# Design review: a nanobody against a Loktanella type II secretion system protein

Target, a type II secretion system protein from Loktanella sp. IMCC34160 (possibly one domain): MVVALMPALIGAARGPQERLRALERAEFARSFFDQAEVLGAFAATEGTYEDRFHYTLAASDQPSAGPSRFDSLVALTRLDMTVEDQVYGGRDSFTRVIAHER

Starting nanobody: QVQLVESGGGLVQPGGSLRLSCAASGFSISDNGMSWVRQAPGEGFEWVSSISYSGNTNDGDSAKGRFTTSRDDAKNTLYLQMSNLQPEDTGVYYCATILFKSISNAEVSWGQGTQVTVSS

Here is the predicted structure of the unmutated complex.
């Protein structure tokens, strides 16, 4: 009886744990992106947090929506971040577009 | 304890050169991107340059052709070699990075800055 119920209870708990792990990866990326916007400076980078999250950041120029040369006063940079959880597994990619003055 | 300490600023004449240093402690600069940022009197912050963990640099418009960013991983120190300095380069120069205090709380870490004054 108890043994048969424990697999079902474990299975039910996995859904919330998987959502928790996905939220952790998303919050990790969000907090980094928020600070990258504050700093206004972007370089391709890679890092690790506490031997748990391995992350990479790529930055690329994003074309403006308009073809006007006056749009050159504002640059768009696309940030692509990958976050991998080395402890619990899971890997997600995140994107943010940052507008900044030239 | 995370700490960034800039040094090497001073008074120079136009056309002169300076080498700035940023000594880091409490984290490894080889695991993080690093940036140089400056602030002129009465103005906002201006990005000068960045270096990735792999050593690739990106330069802002004001730095291209005149400034070189580098680092020494063994000394945990970031450098900015500045040449052909002009009065408009006057300001406080900071090194900065983004570090995590927790999984969901990244912060920009700044040094106290070093003053560069270019004046005849």
């Amino acid at each position: 009886m108890v043994v048969a119920l424990m697999p079902a209870l474990i299975g039910a708990a996995r859904g919330p744990q998987e959502r928790l792990r996905a939220l952790e990866r998303a919050e990790f990326a969000r907090s980094f992106f928020d600070q990258a916007e504050v700093l206004g400076a972007f370089a391709a980078t890679e890092g690790t947090y506490e031997d748990r999250f391995h992350y990479t950041l790529a930055a690329s120029d994003q074309p403006s929506a308009g073809p006007s040369r006056f749009d050159s006063l504002v640059a768009l940079t696309r940030l692509d971040m990958t976050v991998e959880d080395q402890v619990y597994g899971g890997r997600d990619s995140f994107t943010r577009v940052i507008a900044h003055e030239r | 304890q995370v700490q960034l300490v800039e040094s090497g600023g001073g008074l120079v004449q136009p056309g002169g050169s300076l080498r700035l240093s940023c000594a880091a402690s409490g984290f490894s600069i080889s695991d993080n991107g690093m940036s140089w940022v400056r602030q002129a009197p009465g103005e906002g912050f201006e990005w000068v340059s960045s270096i990735s963990y792999s050593g690739n640099t990106n330069d802002g418009d004001s730095a291209k052709g005149r400034f070189t960013t580098s680092r020494d991983d063994a000394k945990n120190t970031l450098y900015l070699q500045m040449s052909n300095l002009q009065p408009e380069d006057t300001g406080v120069y900071y090194c900065a990075t983004i570090l995590f205090k927790s999984i969901s709380n990244a912060e920009v870490s700044w040094g106290q800055g070093t003053q560069v004054t270019v004046s005849s």

The site combined a helical stretch of the target (Glu24 to Leu39), a loop (Gly40 to Ala44) and strand residues from Thr45 to Tyr55. Initially, the nanobody's CDR3 covered the helix and nearby aromatic residues, its CDR2 met target Glu46, and its framework Trp47 touched target Ala41.

All structures and outcomes here are model predictions, untested by experiment. Numbering is sequential along each chain. Every change was made to the nanobody and compared with the baseline, the best design up to that step.

## 1. Ala96Tyr

Ala96Tyr in CDR3 made predicted binding much weaker. Alanine had only grazed target Leu39, and the tyrosine variant had no reliable pose. The ring may have been too bulky.

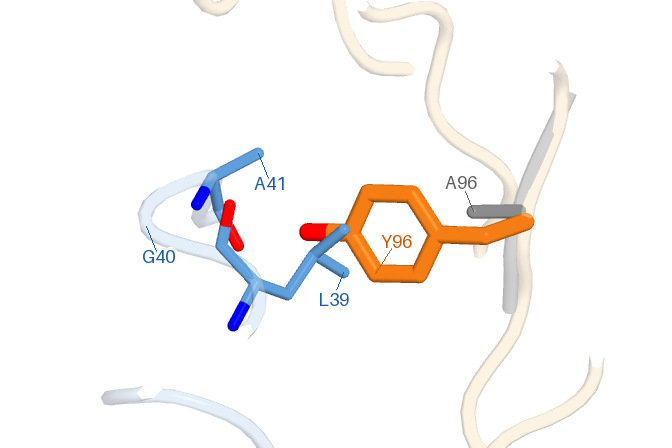
Ala96Tyr laid onto the earlier pose near target Leu39, Gly40 and Ala41, with the old side chain gray, the new one orange and target residues blue. These views use one predicted model apiece and draw its polar contacts as dashes; some don't hold up in repeat predictions, and the text doesn't count them.

## 2. Ala96Met

With Ala96Met, the modelled interface deteriorated sharply. Methionine is more flexible than tyrosine, yet it also left the pose uncertain, suggesting little room beside target Leu39.

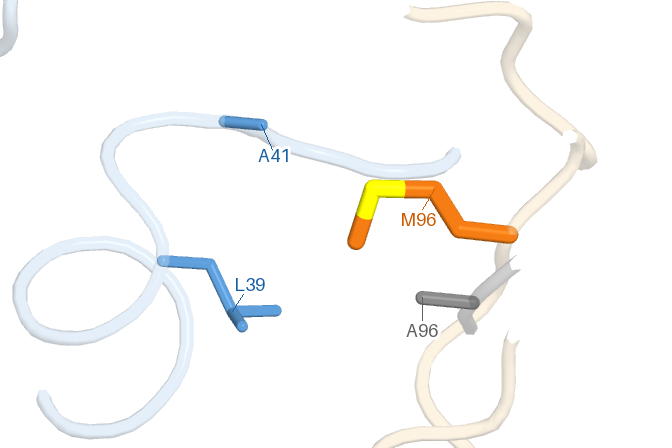
Ala96Met near target Leu39 and Ala41.

## 3. Asp31Ser

Asp31Ser in CDR1 strengthened the modelled interaction. Aspartate had brushed target Gly47 and Thr48, whereas serine's backbone hydrogen-bonded to target Thr45. Binder Lys101 also gained a backbone hydrogen bond to target Tyr49. Removing a negative charge near target Glu46 may have eased the approach. This became the baseline.

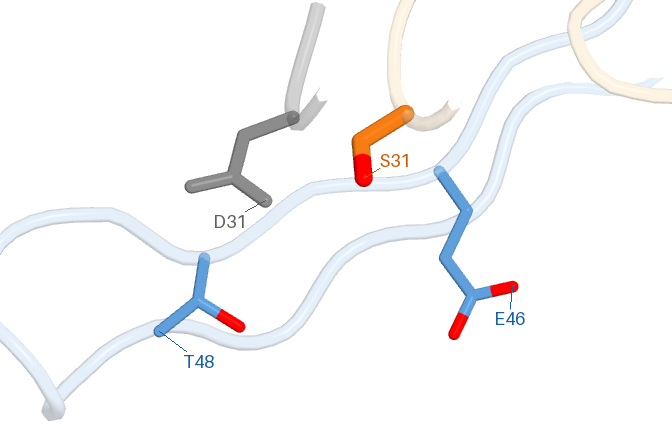
Asp31Ser near target Glu46 and Thr48.

## 4. Gly33Pro and Tyr53Ala

The predicted effect of Gly33Pro in CDR1 with Tyr53Ala in CDR2 was positive. Proline replaced glycine's backbone hydrogen bond to target Thr45 with packing against Thr45 and Tyr55. Position 53 gave up tyrosine's packing along target Ala44 to Glu46, and its backbone-to-backbone hydrogen bond moved from Ala44 to Glu46.

Binder Ser31 now paired with the backbone of target Thr48, and binder Trp47 reached target Ala43, although the Lys101 bond and binder Phe100's contact with target Tyr55 disappeared. A stiffer CDR1 and less bulky CDR2 may have fitted the strand better, but neither change was tested alone. Both were carried forward.

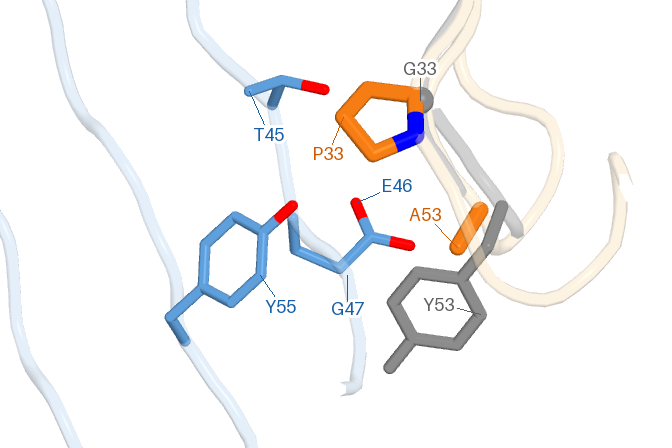
Tyr53Ala and Gly33Pro near target Thr45, Glu46, Gly47 and Tyr55, with the old binder laid onto the new pose.

## 5. Ala53Arg

Ala53Arg was expected to be a much weaker binder. Alanine had paired with the backbone of target Glu46, while arginine yielded no dependable pose. Despite its complementary charge, the long side chain perhaps crowded the strand.

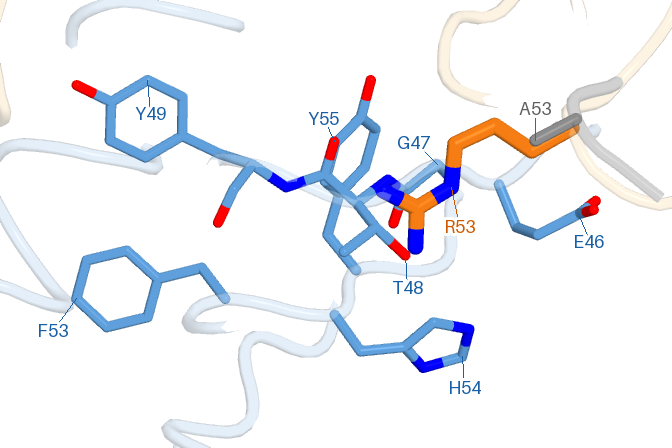
Ala53Arg laid onto the earlier pose near target Glu46, Tyr49, Phe53 and Tyr55.

## 6. Ser28Thr

Ser28Thr in CDR1 left predicted binding essentially unchanged. Neither residue made lasting contact with the target, and serine stayed.

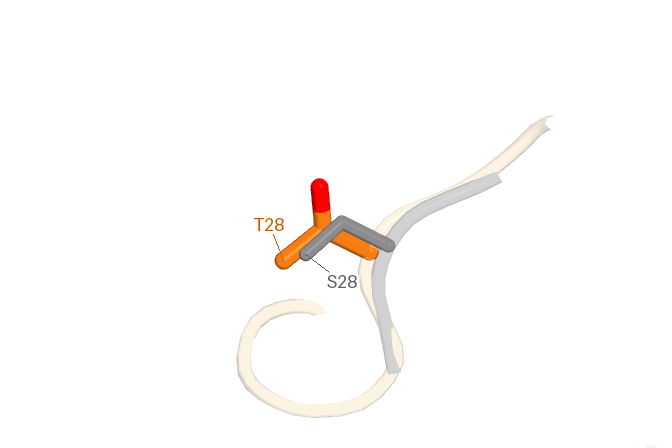
Ser28Thr, with no target residue close enough to draw.

## 7. Asn32Arg and Pro33Ile

Together, Asn32Arg and Pro33Ile in CDR1 made the modelled interaction far weaker. Position 32 merely shifted its light touch from target Thr48 to Thr45. Isoleucine kept proline's packing on Thr45 but lost target Tyr55. Hydrogen bonds from binder Ser31 to target Thr48 and binder Ser52 to target Glu46 also vanished, suggesting a disturbed fit along the strand.

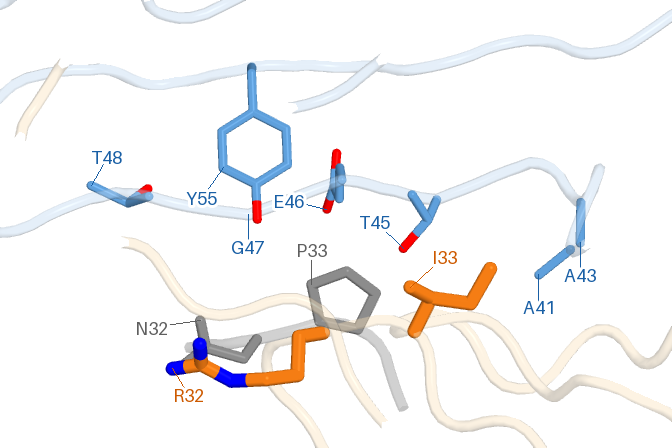
Pro33Ile and Asn32Arg near target Thr45, Glu46, Thr48 and Tyr55.

## 8. Ser54Thr and Ile103Met

Ser54Thr in CDR2 with Ile103Met in CDR3 had a negative predicted effect. Serine had hydrogen-bonded to target Glu46 through its side chain and backbone, but threonine held no steady contact. Methionine preserved packing on target Glu24, Tyr49 and Phe53 and added a backbone hydrogen bond to Tyr49. Binder Ser31 and Ser52 again lost their bonds to the strand. The damage appeared to centre on Glu46, though the pairing left the responsible change uncertain.

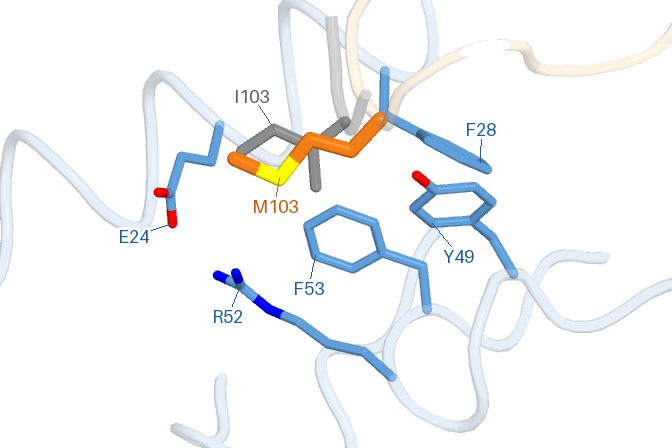
Ile103Met near target Glu24, Phe28, Tyr49 and Phe53.

## 9. Phe100Tyr

Predicted binding was much weaker with Phe100Tyr in CDR3. Phenylalanine had nestled against target Phe28, Phe32 and Tyr49, and no trustworthy pose emerged with tyrosine. Burying a hydroxyl among these rings was probably costly.

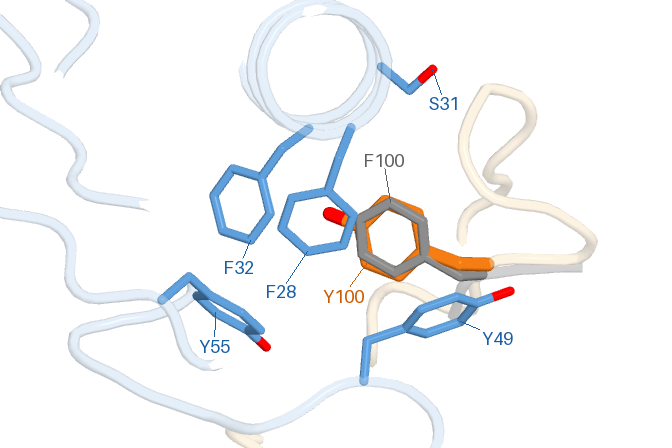
Phe100Tyr near target Phe28, Phe32, Tyr49 and Tyr55.

## 10. Ser50Arg

Ser50Arg in CDR2 caused the modelled interface to deteriorate badly. Serine had lightly touched target Ala41 and Ala43. Arginine packed on target Val38 and Gly40 and hydrogen-bonded to the backbone of target Ala99, but in a different pose. The original arrangement presumably could not accommodate it.

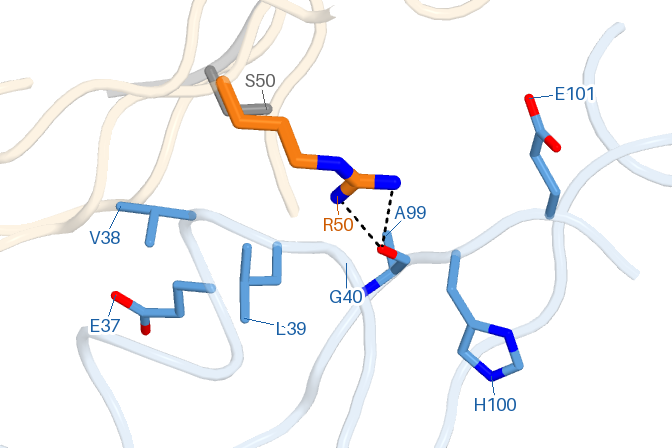
Ser50Arg near target Val38, Gly40 and Ala99, with the old binder laid onto the new pose.

## 11. Ala53Ser and Ile98Val

Combining Ala53Ser in CDR2 with Ile98Val in CDR3 had a strongly negative predicted effect. Serine kept the backbone pairing with target Glu46 and added a side-chain hydrogen bond. Valine retained target Phe32 and Gln35 but lost isoleucine's contacts with Ala36 and Leu39. Binder Val108 also lost target Val38, and binder Ser31 its bond to target Thr48. Looser helix packing may have outweighed the new bond.

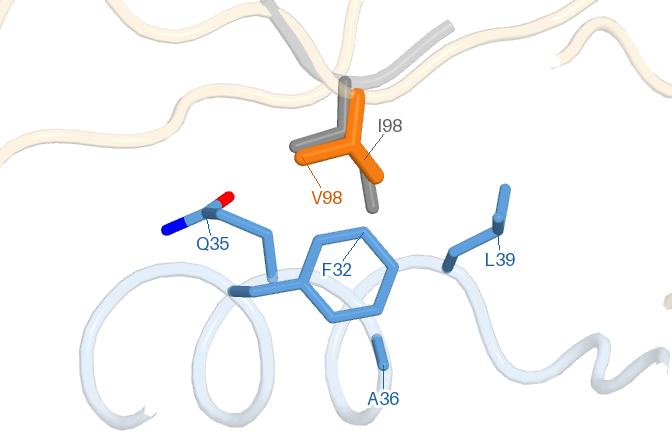
Ile98Val near target Phe32, Gln35, Ala36 and Leu39.

## 12. Ile98Val

Ile98Val alone was expected to be a far weaker binder. Isoleucine's packing on the target helix gave way to an uncertain pose. Removing one methyl group was therefore enough to do serious harm, and could account for the previous result.

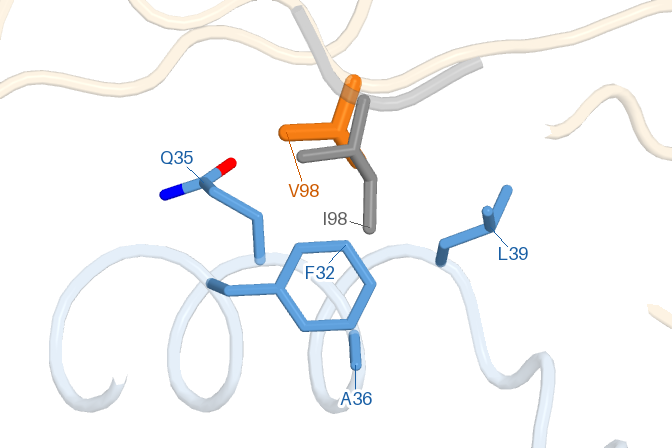
Ile98Val laid onto the earlier pose near target Phe32, Gln35, Ala36 and Leu39.

## 13. Ile98Pro

The modelled interaction became much weaker with Ile98Pro, and no convincing pose was found. Like valine, proline probably lacked the reach to fill the space between target Phe32 and Leu39. It may also have distorted CDR3.

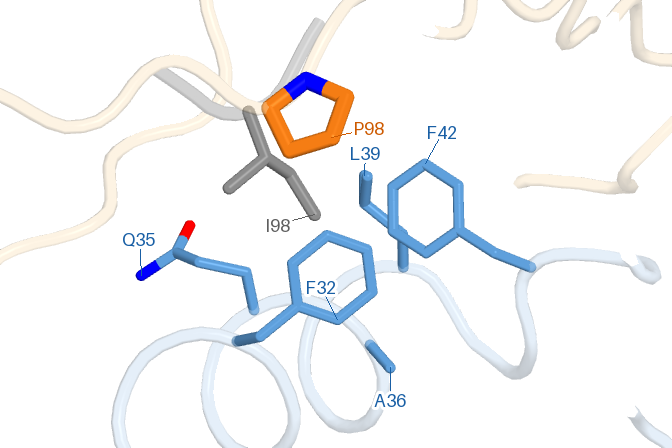
Ile98Pro near target Phe32, Gln35, Ala36 and Leu39.

## 14. Val108Ile

Val108Ile in CDR3 weakened predicted binding. Isoleucine still packed on target Gln35, Val38 and Leu39, but valine's backbone hydrogen bond to Gln35 was gone. The extra bulk may have nudged the loop away.

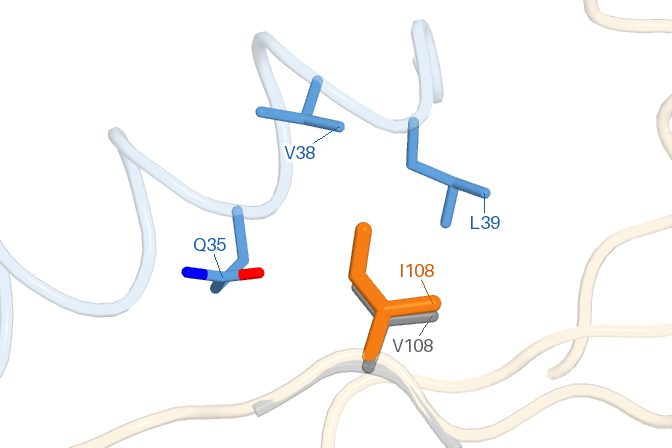
Val108Ile near target Gln35, Val38 and Leu39.

## 15. Ala106Gly

With Ala106Gly in CDR3, the modelled interface improved. Alanine had packed on target Ser31 and Gln35, with a backbone hydrogen bond to the serine. Glycine gave up that packing but hydrogen-bonded to both. Binder Phe100 gained contact with target Ser31, while binder Ile98 lost target Leu39. Dropping the methyl group probably let the backbone settle closer to the helix. This became the baseline.

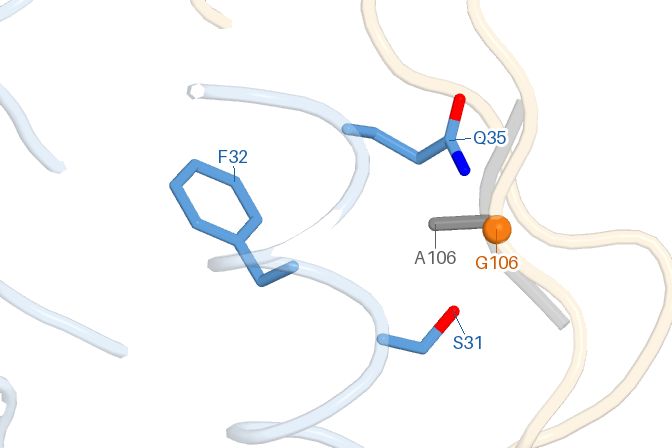
Ala106Gly near target Ser31, Phe32 and Gln35.

## 16. Val108Leu

The predicted effect of Val108Leu was strongly negative. Leucine kept the hydrogen bond to target Gln35 and packing on Gln35 and Leu39, but lost Val38. Farther away, binder Ala53 lost some contacts with target Glu46, and binder Asn58 its packing on target Ala43. As with isoleucine, a larger side chain seemed to unsettle the fit.

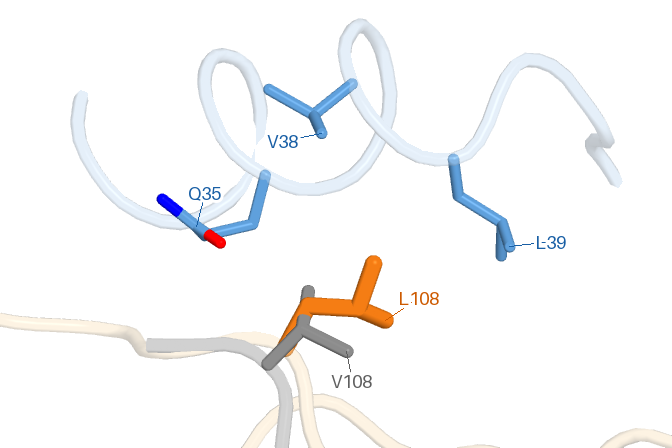
Val108Leu near target Gln35, Val38 and Leu39.

## 17. Asn32Arg

On its own, Asn32Arg made predicted binding far weaker. Asparagine had skimmed target Thr48, and arginine only brushed Glu46, Gly47, Thr48 and Tyr55. These faint contacts did not explain the loss, but the result suggested that arginine could have sufficed to spoil step 7.

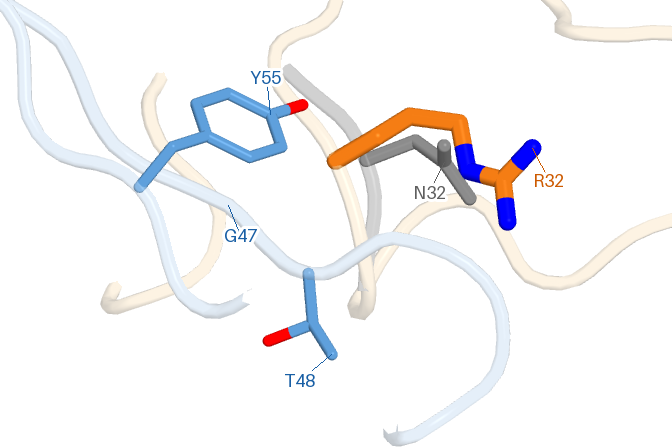
Asn32Arg near target Gly47, Thr48 and Tyr55.

## 18. Ser104Arg

Ser104Arg in CDR3 left the modelled interaction about the same. Arginine added a salt bridge to target Glu27 and kept the backbone hydrogen bond to target Arg30, but lost the one to target Ser31. The gain and loss may have cancelled, and serine was retained.

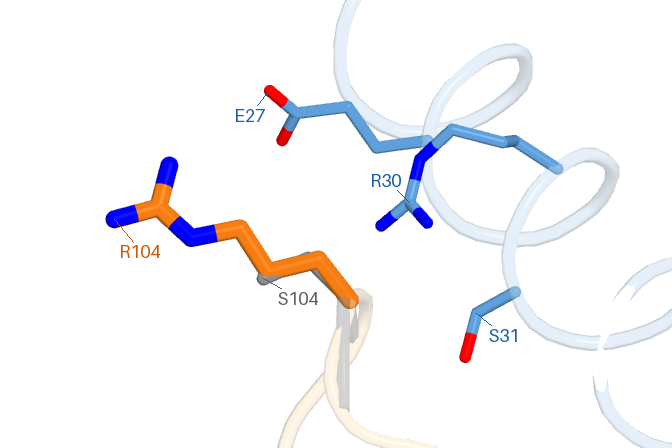
Ser104Arg near target Glu27, Arg30 and Ser31.

## The final design

The best design came from step 15 and carried Asp31Ser, Gly33Pro, Tyr53Ala and Ala106Gly. It had a confidently modelled interface and was expected to be a much stronger binder than the starting nanobody.

Final sequence: QVQLVESGGGLVQPGGSLRLSCAASGFSISSNPMSWVRQAPGEGFEWVSSISASGNTNDGDSAKGRFTTSRDDAKNTLYLQMSNLQPEDTGVYYCATILFKSISNGEVSWGQGTQVTVSS

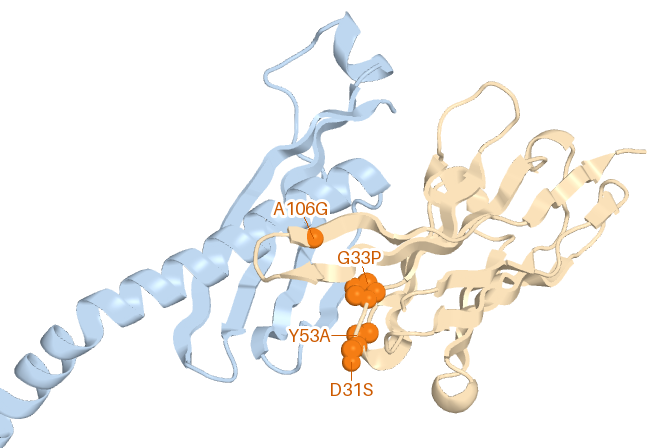
The final complex, with the target pale blue, the binder pale orange and side chains that differ from the start as orange spheres.

## What this target wants

On the helix side, the predictions favored precisely sized hydrophobic residues in the binder. Ile98 packed on target Phe32, Gln35 and Ala36, Phe100 sat among the target's aromatic rings, and Val108 covered target Gln35, Val38 and Leu39. Ile103 extended this patch to target Phe53, while Gly106 hydrogen-bonded to the helix through its backbone.

Along the strand, they favored compact binder residues and backbone pairing. Ser31 paired with target Thr48, Pro33 packed on target Thr45 and Tyr55, and Ser52, Ala53 and Ser54 hydrogen-bonded to target Glu46. Binder Trp47 and Asn58 covered the adjoining target loop.

The predictions disfavored arginine at binder positions 32, 50 and 53, larger residues at 96 and 108, shorter ones at 98, and a ring hydroxyl at 100. Overall, they rewarded a close backbone fit more than added bulk or charge.